Designing a nanobody against ribosomal protein L7Ae

A proline, its ring exposed between an aspartate and a serine, marks this site on the 50S ribosomal protein L7Ae from an unclassified Candidatus Heimdallarchaeota archaeon. The binder is a nanobody with three variable loops, CDR1 to CDR3. Every structure and outcome here comes from computation, not from measurement.

Target sequence: MSKPFYVNYEQPEGLENDALTVLETVSADPSNIRKGTNETTKSVERGDAKLVFLALDVDPPEIVAHIPLLCKDKKIPYMFVTTKEILGNACNLGVKTASCSIVNEGEVKAKIDNLAARIKELAGI

Starting nanobody: QVQLVETGGGLVQAGGSLRLSCVASGGDFRTFNMGWFRQAPGKERDFVAGIRGINDRTYYQDSVKGRFTISRDNAKNTVYLQMNSLKPEDTAVYYCKAIIIPRGSEYDAIKVWGRGTLVTVSS

Residues are numbered sequentially along each chain, not by an antibody scheme. All edits are in the binder, and each variant is compared with the current lead, initially the starting nanobody.

1. Is predicted binding up, down or flat after Glu106 to Pro in CDR3? Result: Up. Glu106 only grazes target Pro30, whereas the new proline rests against it, plausibly because a nonpolar ring suits another ring better than a charged side chain does. Binder Tyr107 also gains contact with target Pro30 and Ser31, while binder Ala109 and Lys111 lose some packing. This variant becomes the current lead.

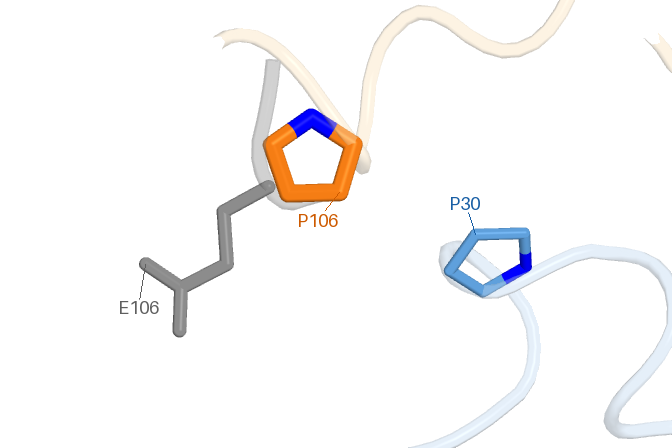
Glu106 to Pro beside target Pro30, with the old side chain gray, the new one orange and the target blue. Dashes in these pictures mark polar contacts in a single prediction; only those that persist from model to model count as bonds in the text.

2. Would Arg57 to Thr, Tyr59 to Thr and Lys97 to Glu disrupt binding in the model? Result: Yes, severely, and no reliable pose emerges. In the current lead, Arg57 and Lys97 form salt bridges with target Glu24 and Glu107, and Tyr59 lies against target Glu24 and Thr25. Removing both positive partners and facing an acid with another acid probably hurts, though the three edits cannot be separated.

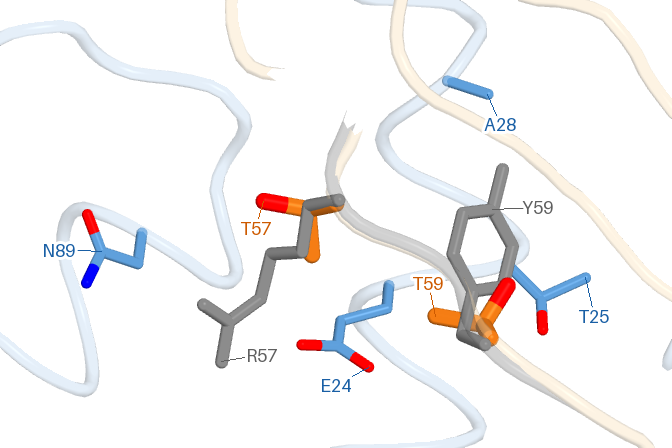
Tyr59 to Thr and Arg57 to Thr, overlaid on the earlier pose near target Glu24 and Thr25.

3. Are Lys97 to Asn, Tyr107 to Gly and Lys111 to Asn expected to make the binder stickier? Result: No, far less sticky. The two CDR3 lysines pair with target Glu107 and Asp29, and neutral asparagine cannot form a salt bridge. Glycine also removes the ring that covers target Pro30 and Ser31. Any of these losses may be why the model cannot place the binder with confidence.

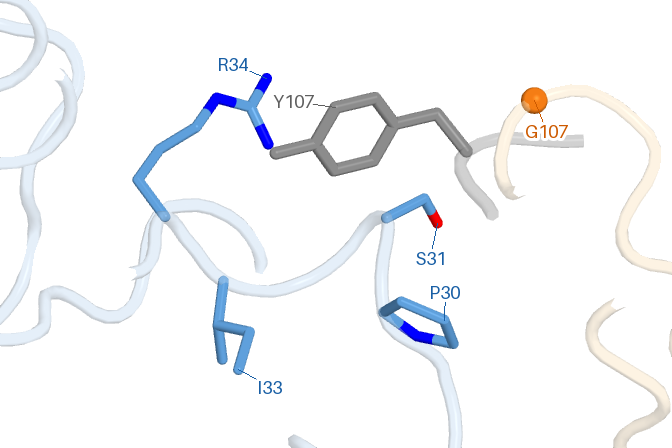
Tyr107 to Gly, superimposed on the earlier pose by target Pro30, Ser31 and Arg34.

4. Give a verdict on Tyr59 to Leu, Ile99 to Asn and Tyr107 to Glu: tighter, looser or the same predicted binding? Result: Much looser, with no dependable pose. Leucine shrinks the side chain lying on target Glu24 and Thr25. The other edits put polar groups where Ile99 meets target Ala28 and Asp29 and where Tyr107 meets target Pro30 and Ser31, so lost nonpolar packing is a likely cause.

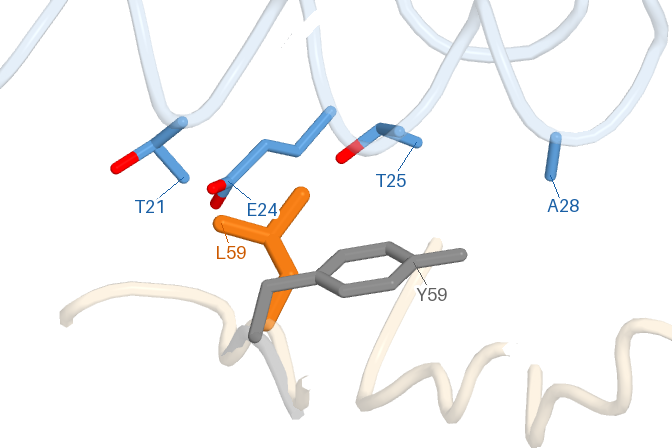
Tyr59 to Leu, shown on the earlier pose with target Thr21, Glu24 and Thr25.

5. After Asp108 to Gln, Ala109 to Gly and Lys111 to Asp, is computed binding up, down or flat? Result: Sharply down, and the binder's placement becomes uncertain. Asp108 has no lasting target contact and Ala109 only brushes target Asp29 and Pro30. Suspicion therefore falls mainly on Lys111, whose salt bridge with target Asp29 would give way to two repelling acids.

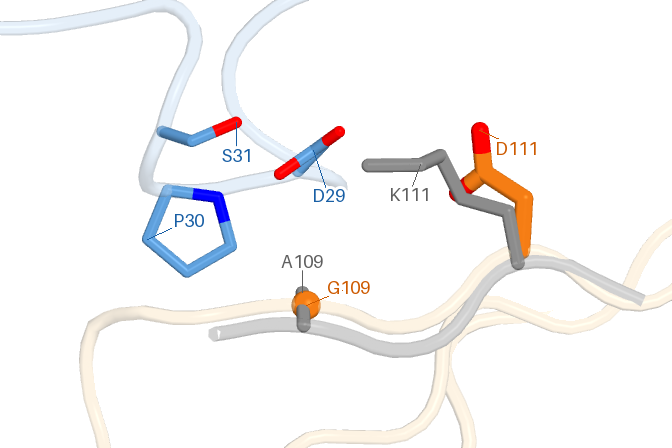
Lys111 to Asp and Ala109 to Gly, set on the earlier pose next to target Asp29 and Pro30.

6. Would Arg52 to Gln, Tyr59 to Thr and Ile99 to Asp disrupt predicted binding? Result: Yes, badly, leaving no trustworthy pose. Arg52, in CDR2, hydrogen-bonds to target Ser27 and to the backbone of target Glu24 and Ala90, a network that shorter glutamine is unlikely to span. Aspartate at 99 would bring negative charge up to target Asp29, and threonine removes the ring at 59. The blame may be shared.

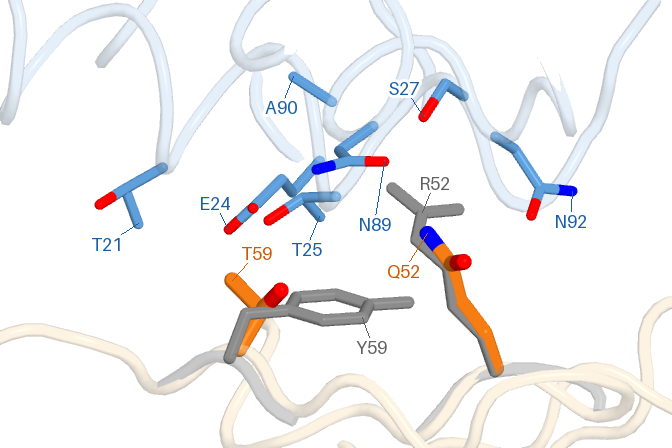
Arg52 to Gln and Tyr59 to Thr, overlaid on the earlier pose near target Glu24, Ser27 and Ala90.

7. Does Arg52 to Gly make the modelled binder stickier? Result: No, much less sticky. This single edit is enough to leave the model without a convincing pose. Glycine gives up all the arginine's side-chain hydrogen bonds and its packing against target Glu24 and Asn92. The inference is that Arg52 is an anchor, its long arm delivering several hydrogen-bond donors to the target's oxygen atoms.

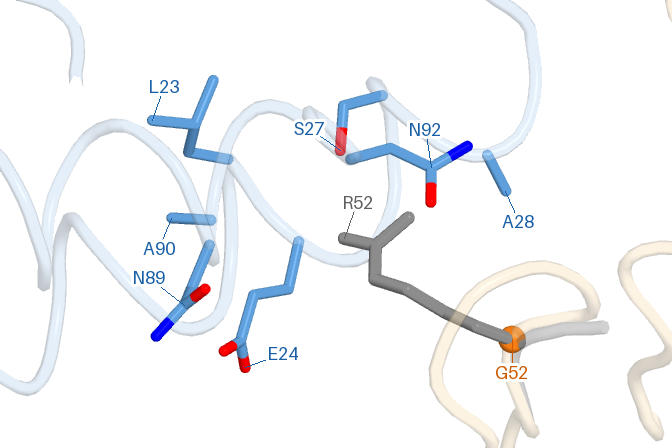
Arg52 to Gly, superimposed on the earlier pose among target Glu24, Ser27, Ala90 and Asn92.

8. What is the verdict on Tyr59 to Thr, Arg103 to Ala and Asp108 to Glu: tighter, looser or the same? Result: Tighter, by prediction. Thr59 only skims target Thr21, Glu24 and Thr25, Glu108 grazes target Pro30, and position 103 stays out of steady contact. Binder Tyr107 shifts from target Pro30 to Arg34, and Pro30 gains packing from binder Ala109 while losing it from Pro106. Binder Arg52 loses its bond to target Ala90.

These contacts do not clearly explain the gain, but Thr59 is evidently tolerable, which points to its companion edits in variants 2 and 6. All three edits pass into the current lead.

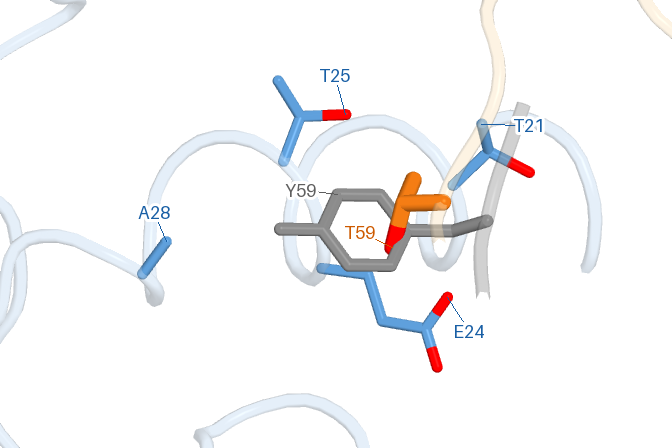
Tyr59 to Thr alongside target Thr21, Glu24 and Thr25.

9. Up, down or flat: predicted binding after Arg52 to Lys, Arg57 to Ile and Ile101 to Met? Result: Far down, without a reliable pose. Lysine keeps the charge at 52 but lacks the broad, flat tip with which arginine bonds to target Glu24, Ser27 and Asn92. Isoleucine at 57 cannot keep the salt bridge to target Glu24, and methionine alters the side chain touching target Pro30. The CDR2 losses seem the likelier cause.

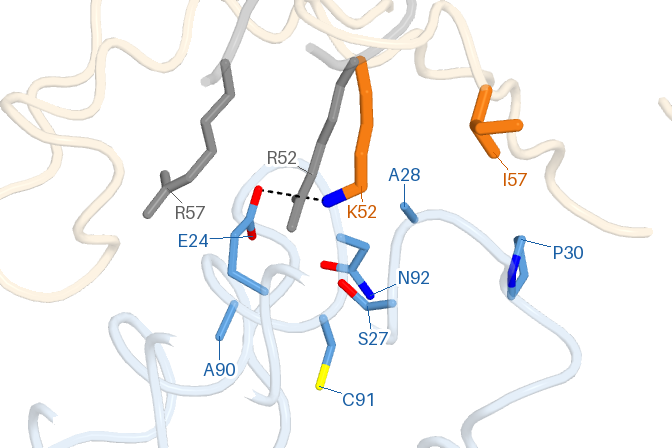
Arg52 to Lys and Arg57 to Ile near target Glu24, Ser27 and Asn92.

10. Are Arg52 to Ser, Arg57 to Phe and Pro106 to Ile predicted to disrupt binding? Result: Yes, heavily, and no clear pose is found. Serine is probably too short for the hydrogen bonds of Arg52, and phenylalanine offers target Glu24 no countercharge. Pro106 by now makes only glancing contact with target Pro30 and Lys35, so its replacement may matter less.

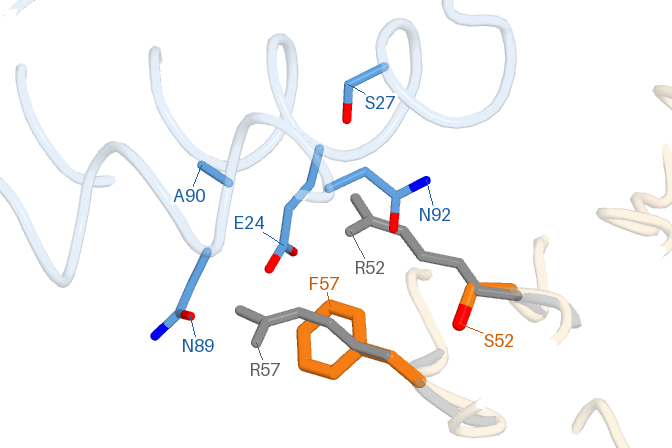
Arg52 to Ser and Arg57 to Phe, placed on the earlier pose by target Glu24, Ser27 and Asn92.

11. Does Ile101 to Pro make the binder stickier in the model? Result: No, far less sticky. Ile101 rests on target Pro30, while the proline holds no steady target contact. Binder Lys111 gains packing against target Asp29, apparently too little to compensate. In this version of CDR3, the cost may come from the lost contact or from proline's restriction of the backbone.

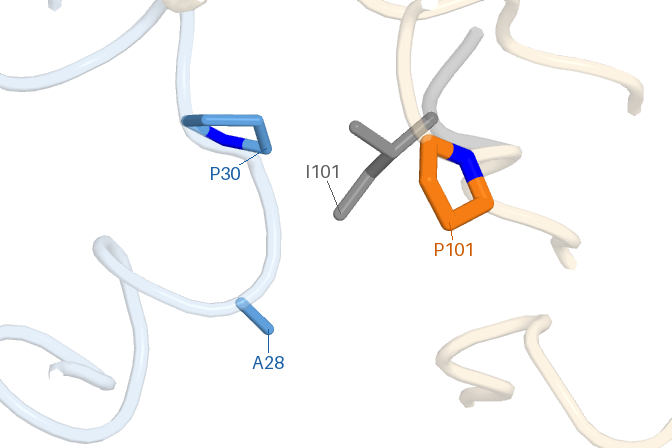
Ile101 to Pro beside target Ala28 and Pro30.

12. Give a verdict on Thr59 to Asn, Ile99 to Leu and Ile101 to Tyr: is modelled binding tighter, looser or the same? Result: Far looser, with the pose in doubt. Thr59 has only faint contacts to lose. Leucine changes the branching that lies against target Ala28 and Asp29, and tyrosine brings a large ring to target Pro30. A poor fit in CDR3 is plausible, though no edit is isolated.

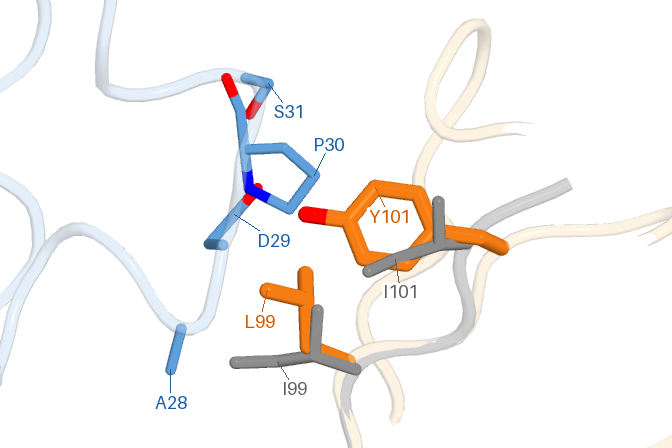
Ile99 to Leu and Ile101 to Tyr, overlaid on the earlier pose at target Ala28, Asp29 and Pro30.

13. Is computed binding up, down or flat after Arg52 to Asp, Arg57 to Tyr and Ile101 to Leu? Result: Steeply down, and the binder has no assured position. Aspartate would put negative charge among the oxygen atoms that accept hydrogen bonds from Arg52, while tyrosine ends the salt bridge to target Glu24. These probably outweigh the mild change to leucine at target Pro30.

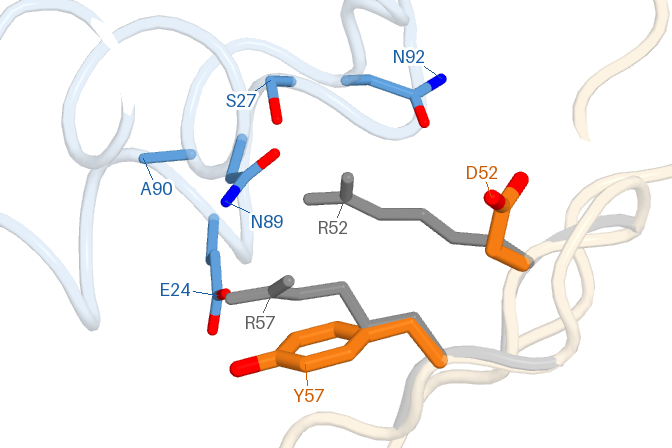
Arg52 to Asp and Arg57 to Tyr, shown on the earlier pose with target Glu24, Ser27 and Asn92.

14. Would Thr59 to Tyr, Ile99 to Val and Lys111 to Arg disrupt modelled binding? Result: Yes, drastically, and no dependable pose remains. Tyrosine is accommodated at 59 in earlier leads, valine trims one carbon from the contact with target Ala28 and Asp29, and arginine keeps the charge facing Asp29. The old contacts do not readily explain so large a drop, although shape may matter at 99 or 111.

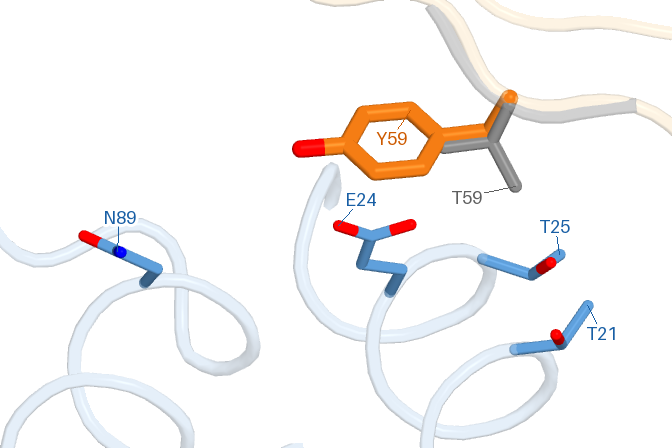
Thr59 to Tyr, superimposed on the earlier pose near target Thr21, Glu24 and Thr25.

15. Are Ile54 to Asn, Ile101 to Pro and Pro102 to Leu expected to make the binder stickier? Result: Yes, stickier. Ile54 in CDR2 has no lasting contact, but the amide of Asn54 hydrogen-bonds to target Asn92. Pro101 only brushes target Pro30, Leu102 makes no steady contact, and binder Lys111 gains packing on target Asp29.

Since Pro101 alone fares badly in variant 11, its companions appear to offset it, perhaps through the new hydrogen bond or by freeing the backbone at 102. The current lead takes all three edits.

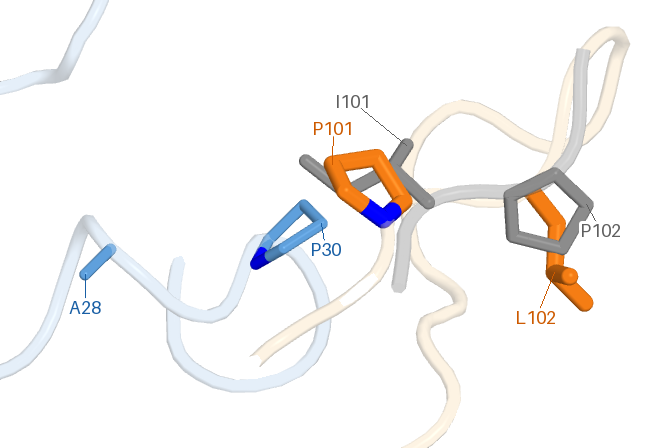
Ile101 to Pro and Pro102 to Leu near target Ala28 and Pro30.

16. Tighter, looser or the same: what is the predicted verdict on Thr59 to Tyr, Ile99 to Leu and Ala109 to Trp? Result: Much looser, with no credible pose. In the current lead, Thr59 hydrogen-bonds to target Glu24, a bond tyrosine may not preserve. Leucine again reshapes the contact with target Ala28 and Asp29, and tryptophan may be too bulky where Ala109 meets target Pro30.

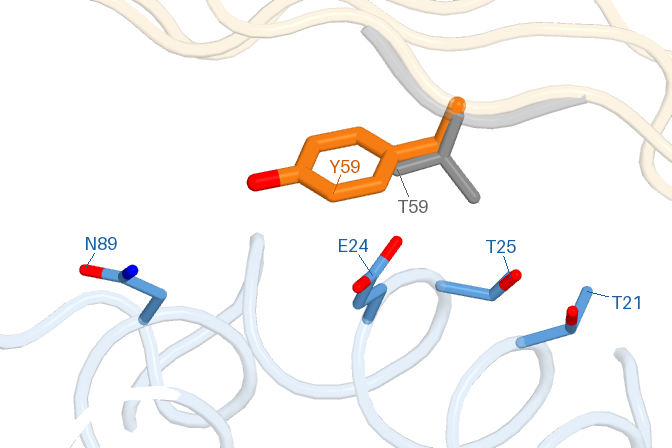
Thr59 to Tyr, set on the earlier pose by target Glu24 and Thr25.

17. Is predicted binding up, down or flat after Ala109 to Asp? Result: Far down, and the model cannot settle on a pose. The methyl group of Ala109 sits against target Pro30. Aspartate would press a larger, charged group onto that nonpolar ring, close to target Asp29, so crowding, loss of hydration and repulsion may all contribute.

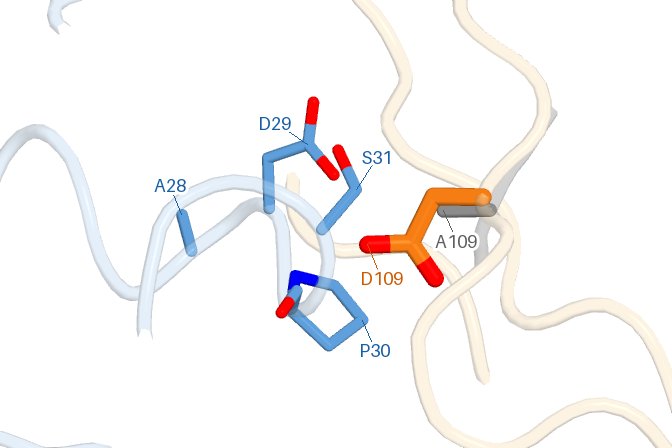
Ala109 to Asp, overlaid on the earlier pose next to target Asp29 and Pro30.

The best design overall is variant 15, which also carries the edits of variants 1 and 8. Its predicted binding is far better than that of the starting nanobody, though confidence in the modelled interface is only moderate.

Final nanobody: QVQLVETGGGLVQAGGSLRLSCVASGGDFRTFNMGWFRQAPGKERDFVAGIRGNNDRTTYQDSVKGRFTISRDNAKNTVYLQMNSLKPEDTAVYYCKAIIPLAGSPYEAIKVWGRGTLVTVSS

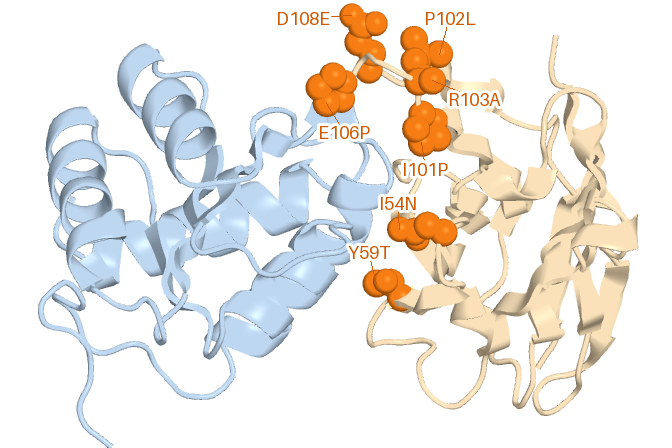
The whole final complex, with the target pale blue, the binder pale orange and side chains that differ from the start as orange spheres.

What does this target want from a binder? The predictions favor arginine at binder position 52, which in the final design hydrogen-bonds to target Ser27 and Asn92 and the backbone of Asn89 and Ala90. Nearby, they favor polar partners: binder Asn54 for target Asn92 and binder Thr59 for target Glu24. They also favor positive charge opposite the target's acids, with Arg57 facing Glu24, Lys97 facing Glu107 and Lys111 facing Asp29, although these positions are only ever edited in combination.

Around target Ala28 to Pro30, the predictions favor compact nonpolar side chains, Ile99 and Ala109. Binder Tyr107 lies against target Arg34 and Glu39. Unedited binder residues complete the interface: Asn33 at target Ala28, Phe47 at target Thr25, and Phe37 and Trp113 at target Glu107.

The clearest things to avoid are removing the Arg52 side chain, placing an acid at 109 and introducing Pro101 without its companion edits. Combinations that replace Ile99 or strip the salt bridges also fare badly in the predictions.